Side-chain replacements in a minibinder against a sigma-70 family protein

The target was an RNA polymerase sigma factor of the sigma-70 family from Oscillospiraceae, possibly a single domain of it: MGKSFLKLYDKYFDDVYRYIYFKTGNKWEADDLVSETFRKAYEKYKYLRGEPKPWIMAIARNTVIDFYRSKKNFAPMSDNEIDDLAYNYPIEEIFEKEEELTYLKQSLKSLNKEELEIINLRYFSDMKYNEIGKLLGKSENAIKTKAMRIHRKLGQVIQKLMEE

The starting design was a 71-residue minibinder: MTEEEIKELFEDALGKLLKDFAKEILKDSEKKKDKSLSFPYGDGYINIDFKKGLIEFLNPDGTVSRKVRFL

Folding the sequences together gives this model.
């Protein structure tokens, strides 16, 4: 492993792990998918052009998608069903041991799959809005607008719970 | 990773998320400035003090493991 790849691994390991764990809610699957992500990244590293963070996060995202598609190959499913399951966020499993975080769980459950993906990329992968836009094929302004609506939704749930 | 390592890994990200939540709450009502919100997390708790503009992650013994300012 070259020193340049090791620097990339060290710099982005935590971001990749948080992204994948937030997607899977399961440490065993997360460990496996993180390993697979960096194995694929190592194989493709000599072809890396441009910003390394959006690049590694694209590999992580595709690795999760491929995993859930592979998992469904034992049962026939449409492409729409596969895409829906690939974006499934298991909020109860992610915060299973944090039962008293009910307010946060309720807030996150009010979000659709795209909104949860933006939260994951922004906060758990620490990506900037322009980087999220590149990854998701949307403008930076579209991501900022969606983020603003997400923050409003989440704040409204917490405000309600604070009022008793 | 162990479950404890995962929890620590998520605390930083959770702090950033809660920071933006707290700012959004204050935009809608100045009445919330005098309140705090406290809820369990792991073996300790998280406290959001809207007057101080401070989020604290607290260990079970009451010591602070992490602070995030949002004002």
């Amino acid at each position: 492993m070259g020193k340049s790849f090791l620097k990339l691994y060290d710099k982005y390991f935590d971001d990749v792990y948080r992204y994948i764990y937030f997607k899977t809610g399961n440490k065993w699957e997360a460990d496996d998918l993180v390993s697979e992500t960096f194995r694929k990244a190592y194989e493709k590293y000599k072809y890396l052009r441009g910003e390394p963070k959006p690049w590694i996060m694209a590999i992580a995202r595709n690795t999760v998608i491929d995993f859930y598609r592979s998992k469904k190959n034992f049962a026939p499913m449409s492409d729409n069903e596969i895409d829906d399951l690939a974006y499934n966020y298991p909020i109860e499993e992610i915060f299973e041991k944090e039962e008293e975080l009910t307010y946060l769980k309720q807030s996150l459950k009010s979000l659709n799959k795209e909104e949860l993906e933006i939260i994951n990329l922004r906060y758990f992968s620490d990506m900037k809005y322009n980087e999220i836009g590149k990854l998701l094929g949307k403008s930076e302004n579209a991501i900022k607008t969606k983020a603003m609506r997400i923050h409003r939704k989440l704040g409204q749930v917490i405000q309600k719970l604070m009022e008793e | 990773m162990t479950e404890e390592e995962i929890k620590e890994l998520f605390e930083d990200a959770l702090g950033k998320l809660l920071k933006d939540f707290a700012k959004e709450i204050l935009k809608d009502s100045e009445k919330k400035k005098d309140k705090s919100l406290s809820f369990p997390y792991g073996d300790g708790y998280i406290n959001i003090d809207f007057k101080k503009g401070l989020i604290e992650f607290l260990n079970p013994d009451g010591t602070v493991s992490r602070k995030v300012r949002f004002l």

The site was largely helical. The binder's first helix ran from target Tyr17, Arg18 and Tyr21, past Tyr123 and Phe124, to His151, Leu154 and Ile158, while its first strand lay along the target loop around Glu100 and Leu101. Every structure and outcome described here was computed, not measured. Each mutant was made from and compared with the reference, the best design up to that point.

The first mutant combined Met1 to Phe with Phe10 to Trp, and the modelled interaction got weaker. At the binder's tip, Phe1 kept target Tyr17 and reached Phe13 but lost the backbone hydrogen bond to Asp31. In the helix, Trp10 stayed against target Phe22 and Phe124 while trading Arg18 and Tyr21 for Ile94, Phe95 and Leu101. The larger ring may have fitted less well, but either replacement could have been responsible.

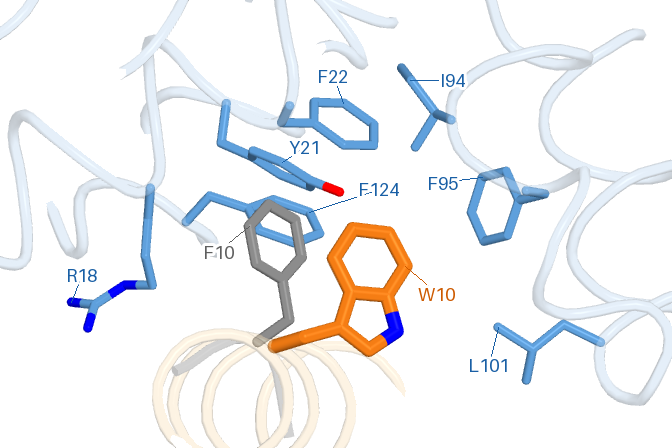
Phe10 to Trp among target Arg18, Tyr21, Phe22, Ile94, Phe95, Leu101 and Phe124, with the old side chain gray, the new one orange and target residues blue. Each close-up shows one of several predicted models, with close polar atoms joined by dashes; some don't hold up in repeat predictions, and the text doesn't count them.

Leu9 to Ala with Asp20 to Leu, both in the first helix, was strongly disfavored by the calculation. The binder could no longer be placed reliably, so its new contacts were unknown. Leu9 had rested against target Asp14, Tyr17 and Arg18, and Asp20 had hydrogen-bonded to Tyr123 beside His151. Alanine offers little surface and a leucine side chain cannot accept a hydrogen bond, so both anchors may have suffered.

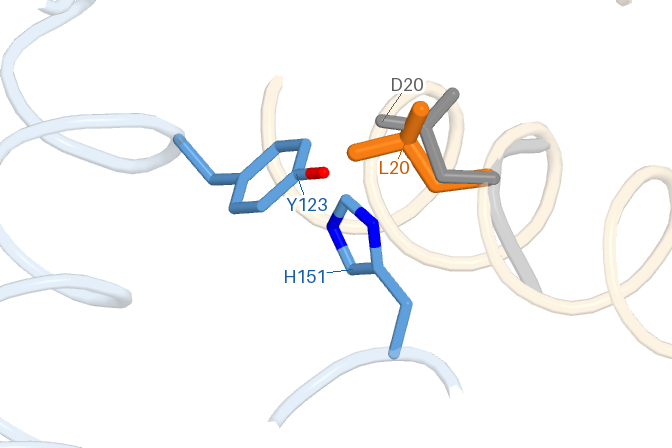
Asp20 to Leu near target Tyr123 and His151, with the mutant laid onto the earlier design's pose.

Ile6 to Leu was computed to be favorable. Both side chains met target Tyr17, Tyr21 and Lys27, while binder Met1 lost its backbone bond to target Asp31 and binder Phe10 left target Phe22. These contacts did not explain the gain, though leucine generally suits a helix better than the beta-branched isoleucine. This mutant became the reference.

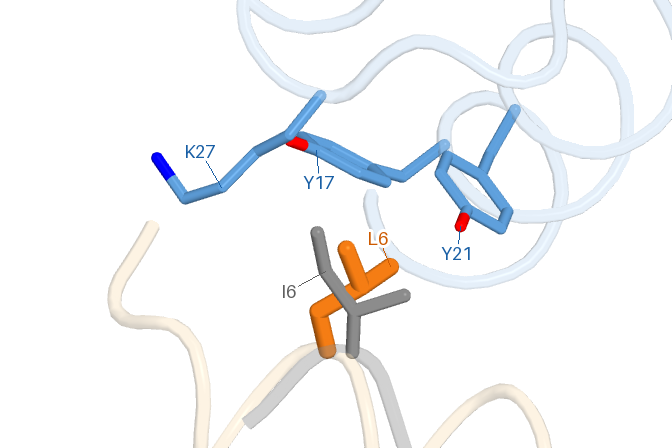
Ile6 to Leu beside target Tyr17, Tyr21 and Lys27.

With Leu17 to Met and Tyr41 to Gly, the modelled interaction weakened. In the helix, Met17 kept target Tyr123 but exchanged Ile119 for Leu104. On the strand, Tyr41 had covered target Glu100 and Leu101, which glycine only grazed. Removing the ring and loosening the strand was a plausible cost, although it could not be separated from the effect of methionine.

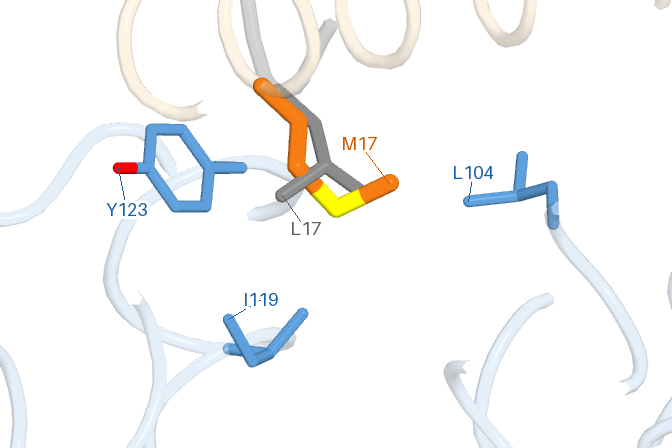
Leu17 to Met with target Leu104, Ile119 and Tyr123.

Phe39 to Val left the calculated outcome about the same. Valine retained the strand's contact with target Leu101 and added Tyr103, suggesting that a smaller hydrophobic side chain was sufficient here. The reference kept phenylalanine.

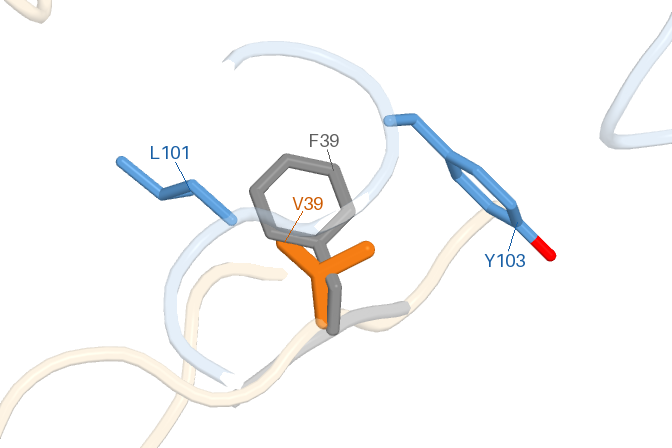
Phe39 to Val next to target Leu101 and Tyr103.

Thr2 to Asn made no appreciable difference to the prediction and was not kept. Either polar side chain only brushed target Lys27 from the binder's opening loop, so little was apparently at stake.

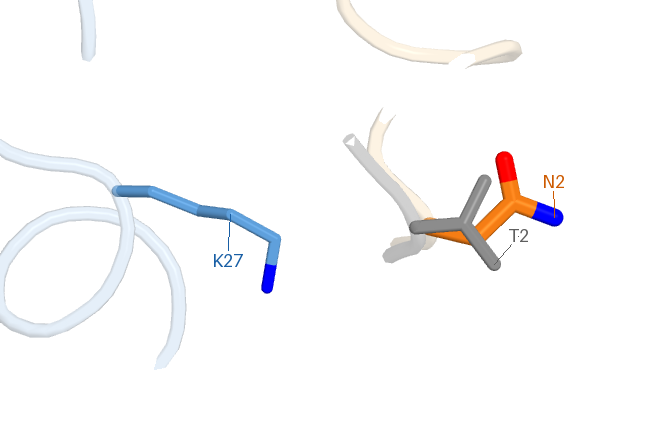
Thr2 to Asn near target Lys27.

The pair Leu6 to Gln and Tyr41 to Val was computed to be highly unfavorable. No dependable binding arrangement emerged. Glutamine put a polar amide where leucine had met the rings of target Tyr17 and Tyr21, and valine removed the ring that had lain over target Glu100 and Leu101. Either loss of nonpolar surface could have mattered.

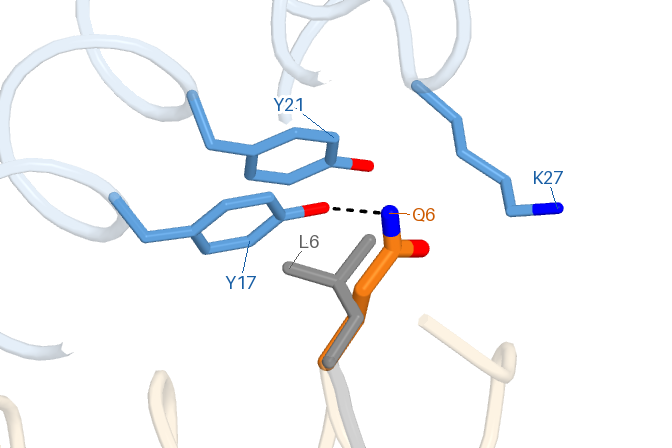
Leu6 to Gln with target Tyr17, Tyr21 and Lys27.

Lys32 to Tyr together with Gly42 to Phe, both in binder loops, was favored by the calculation. Lysine had scarcely reached target Gln159, Met162 and Glu163, whereas tyrosine lay against them and hydrogen-bonded to Glu163. Phe42 found no consistent partner in this model, and the backbone bond from Gly42 to target Glu100 disappeared. Covering the exposed methionine with a ring was an attractive explanation, but neither replacement was isolated. Both entered the reference.

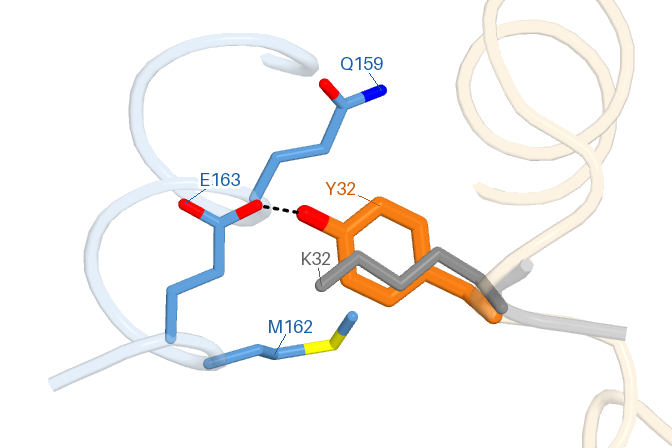
Lys32 to Tyr beside target Gln159, Met162 and Glu163.

Asp20 to Leu, this time alone, made the modelled interaction much weaker. Leucine still touched target Tyr123 and His151, but the hydrogen bond to Tyr123 was gone. Farther along the helix, binder Leu9 lost its backbone bond to target Arg18, and binder Phe10 lost contact with that arginine. Nonpolar contact apparently could not substitute for the carboxylate, and this replacement may have been enough to account for the earlier result with Leu9 to Ala.

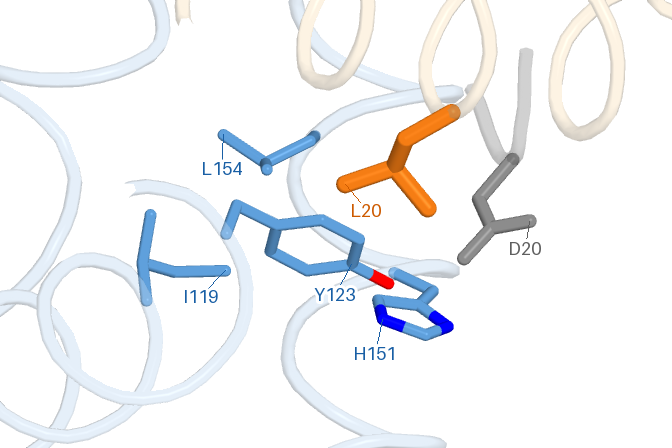
Asp20 to Leu among target Ile119, Tyr123, His151 and Leu154.

Asp20 to Met with Glu24 to Trp was heavily disfavored by the calculation. Methionine also stayed against target Tyr123 and His151 without the hydrogen bond. One helical turn away, Trp24 kept target His151 and reached Arg152, but removed a negative charge from this basic neighborhood. The result was consistent with a need for the polar bond at position 20, leaving the tryptophan's own effect unresolved.

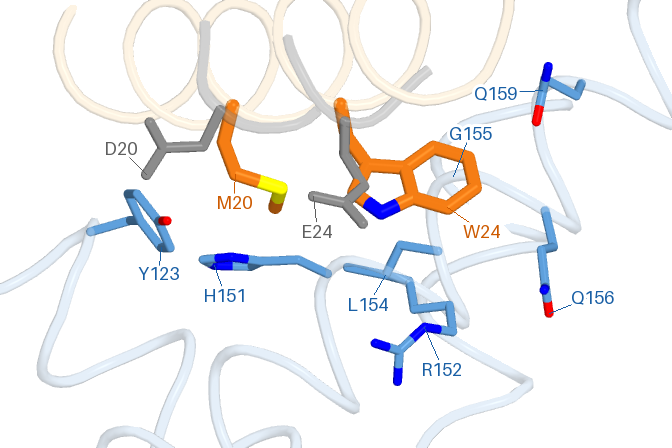
Glu24 to Trp and Asp20 to Met with target Tyr123, His151, Arg152, Leu154, Gly155, Gln156 and Gln159.

Phe21 to Trp with Tyr32 to Phe was computed to be roughly neutral. In the helix, Trp21 added target Leu104, Ser107 and Leu108 to the existing contacts with Leu154 and Ile158. Phe32 stayed on target Gln159 and Met162 but lost Glu163 and its hydrogen bond. The wider contact brought no net predicted benefit, and neither replacement was retained.

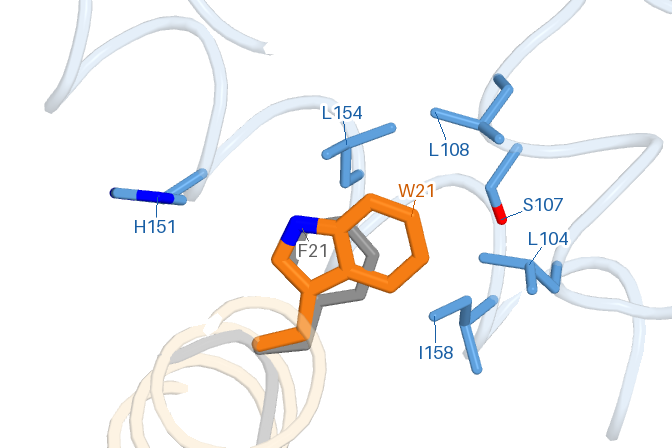
Phe21 to Trp among target Leu104, Ser107, Leu108, His151, Leu154 and Ile158.

With Phe21 to Ile, the modelled interaction got much stronger. Isoleucine met the same target Leu154 and Ile158 as phenylalanine had. Elsewhere, binder Leu14 gained target Leu101 and binder Glu3 formed a salt bridge with target Lys27, while binder Leu6 left target Tyr17. A compact, branched side chain may have nested better against this aliphatic patch and let the helix settle, though the contacts alone did not explain so large a gain. This mutant became the reference.

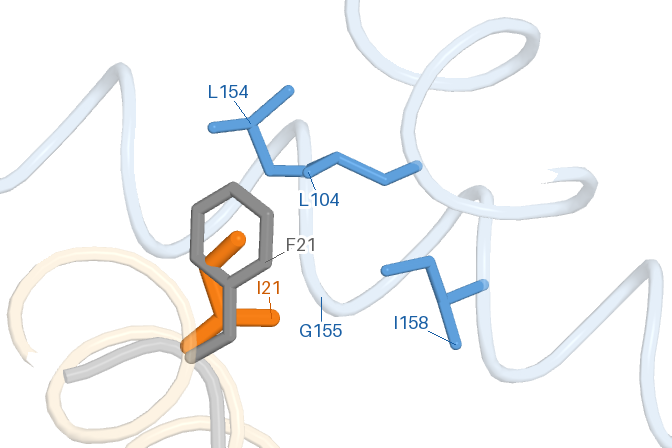
Phe21 to Ile with target Leu104, Leu154, Gly155 and Ile158.

Phe42 to Leu was disfavored by the calculation. In the current reference, Phe42 had come to rest against target Phe95, with its backbone hydrogen-bonded to Glu100. Leucine lost both interactions and only skimmed target Lys97 and Glu100. The contact between aromatic rings may have helped hold the loop in this arrangement.

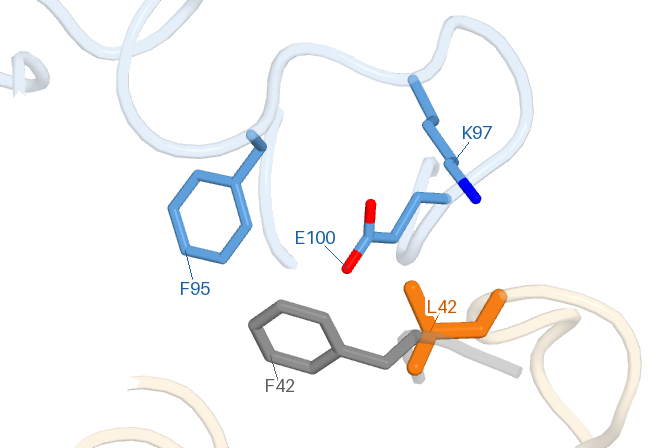
Phe42 to Leu near target Phe95, Lys97 and Glu100.

Phe42 to Ile plus Phe50 to Ala weakened the modelled interaction sharply. Like leucine, isoleucine lost target Phe95 and the backbone bond to Glu100, making only glancing contact around Glu98 and Leu101. In another binder loop, Ala50 no longer reached target Met162 as Phe50 had. Losing both rings probably cost support in separate places, but their shares were unknown.

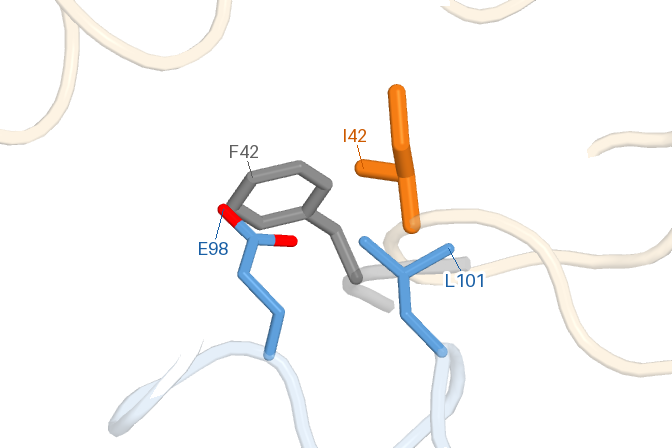
Phe42 to Ile near target Glu98 and Leu101, with the old binder laid onto the new pose.

Tyr32 to Phe on its own left the modelled interaction essentially unchanged. The ring lay against target Gln159, Met162 and Glu163 without the hydrogen bond to Glu163. The hydroxyl therefore seemed dispensable, perhaps because an exposed bond competes with water. Tyrosine remained in the reference.

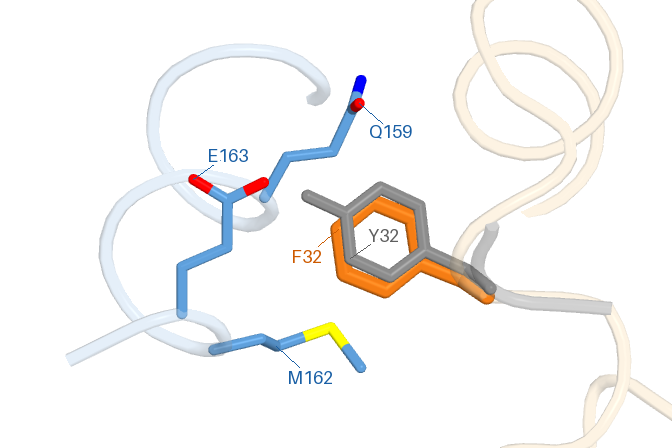
Tyr32 to Phe beside target Gln159, Met162 and Glu163.

Ala13 to Leu was computed to be very unfavorable. Alanine had sat against target Phe124, and leucine touched Tyr123 as well, but neighboring binder Leu14 shifted from target Leu101 and Phe124 to Leu104. The binder's Glu3 also lost its salt bridge to target Lys27. The extra bulk probably nudged the helix out of a close fit.

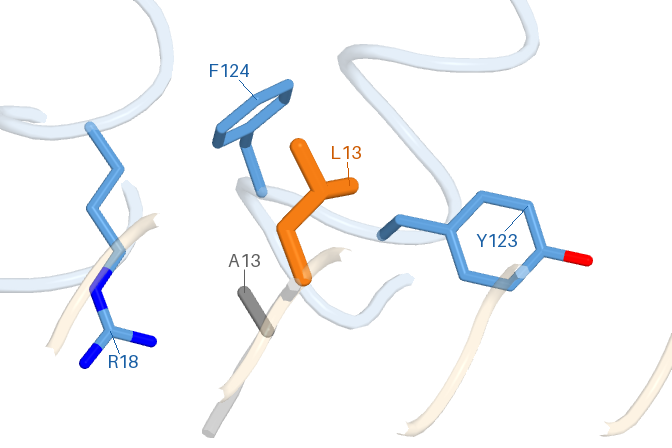
Ala13 to Leu with target Arg18, Tyr123 and Phe124.

Glu3 to Asp was neither favored nor disfavored by the calculation. At the start of the helix, the shorter acid kept the salt bridge to target Lys27 and was no longer close to the like charge of Glu96. Avoiding that possible repulsion brought no evident gain, and glutamate stayed.

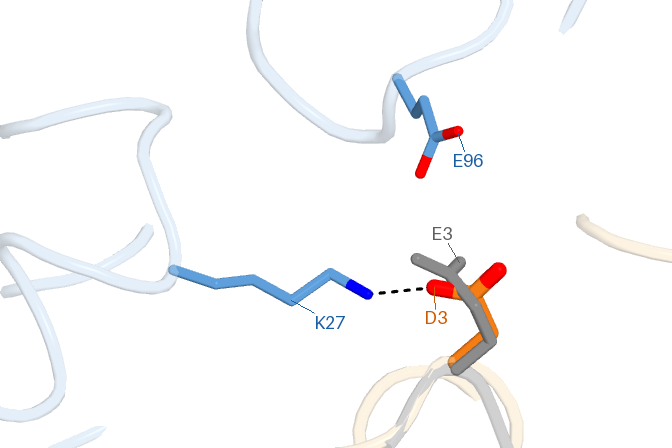
Glu3 to Asp near target Lys27 and Glu96.

The best design overall carried Ile6 to Leu, Phe21 to Ile, Lys32 to Tyr and Gly42 to Phe. It was strongly favored over the start by the calculation, and its interface was predicted with confidence. Its sequence was: MTEEELKELFEDALGKLLKDIAKEILKDSEKYKDKSLSFPYFDGYINIDFKKGLIEFLNPDGTVSRKVRFL

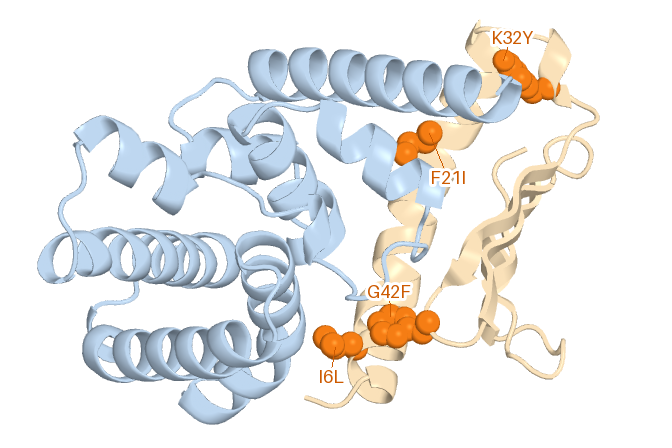
The whole final complex, with the target pale blue, the binder pale orange and the side chains that differ from the start as orange spheres.

For this target, the predictions favored a closely fitted hydrophobic helix face with a specific polar anchor. On the binder, that meant leucine at position 6 against target Tyr21 and Lys27, a small alanine at 13 against target Phe124, aspartate at 20 bonding to target Tyr123, and isoleucine at 21 against target Leu154 and Ile158. Binder Leu9, Phe10, Leu17 and Glu24 completed that face, though they were only changed alongside other residues.

Beyond the helix, the favored design had an aromatic ring at 32 over target Met162, with the hydroxyl optional, and phenylalanine at 42 against target Phe95. Binder Tyr41 and Phe50 also seemed worth keeping, on evidence from paired replacements, while positions 2, 3 and 39 tolerated the substitutes tried. The predictions argued against added bulk at 13, nonpolar side chains at 20 and aliphatic ones at 42, and against assuming that a side chain touching more of the target fits it better.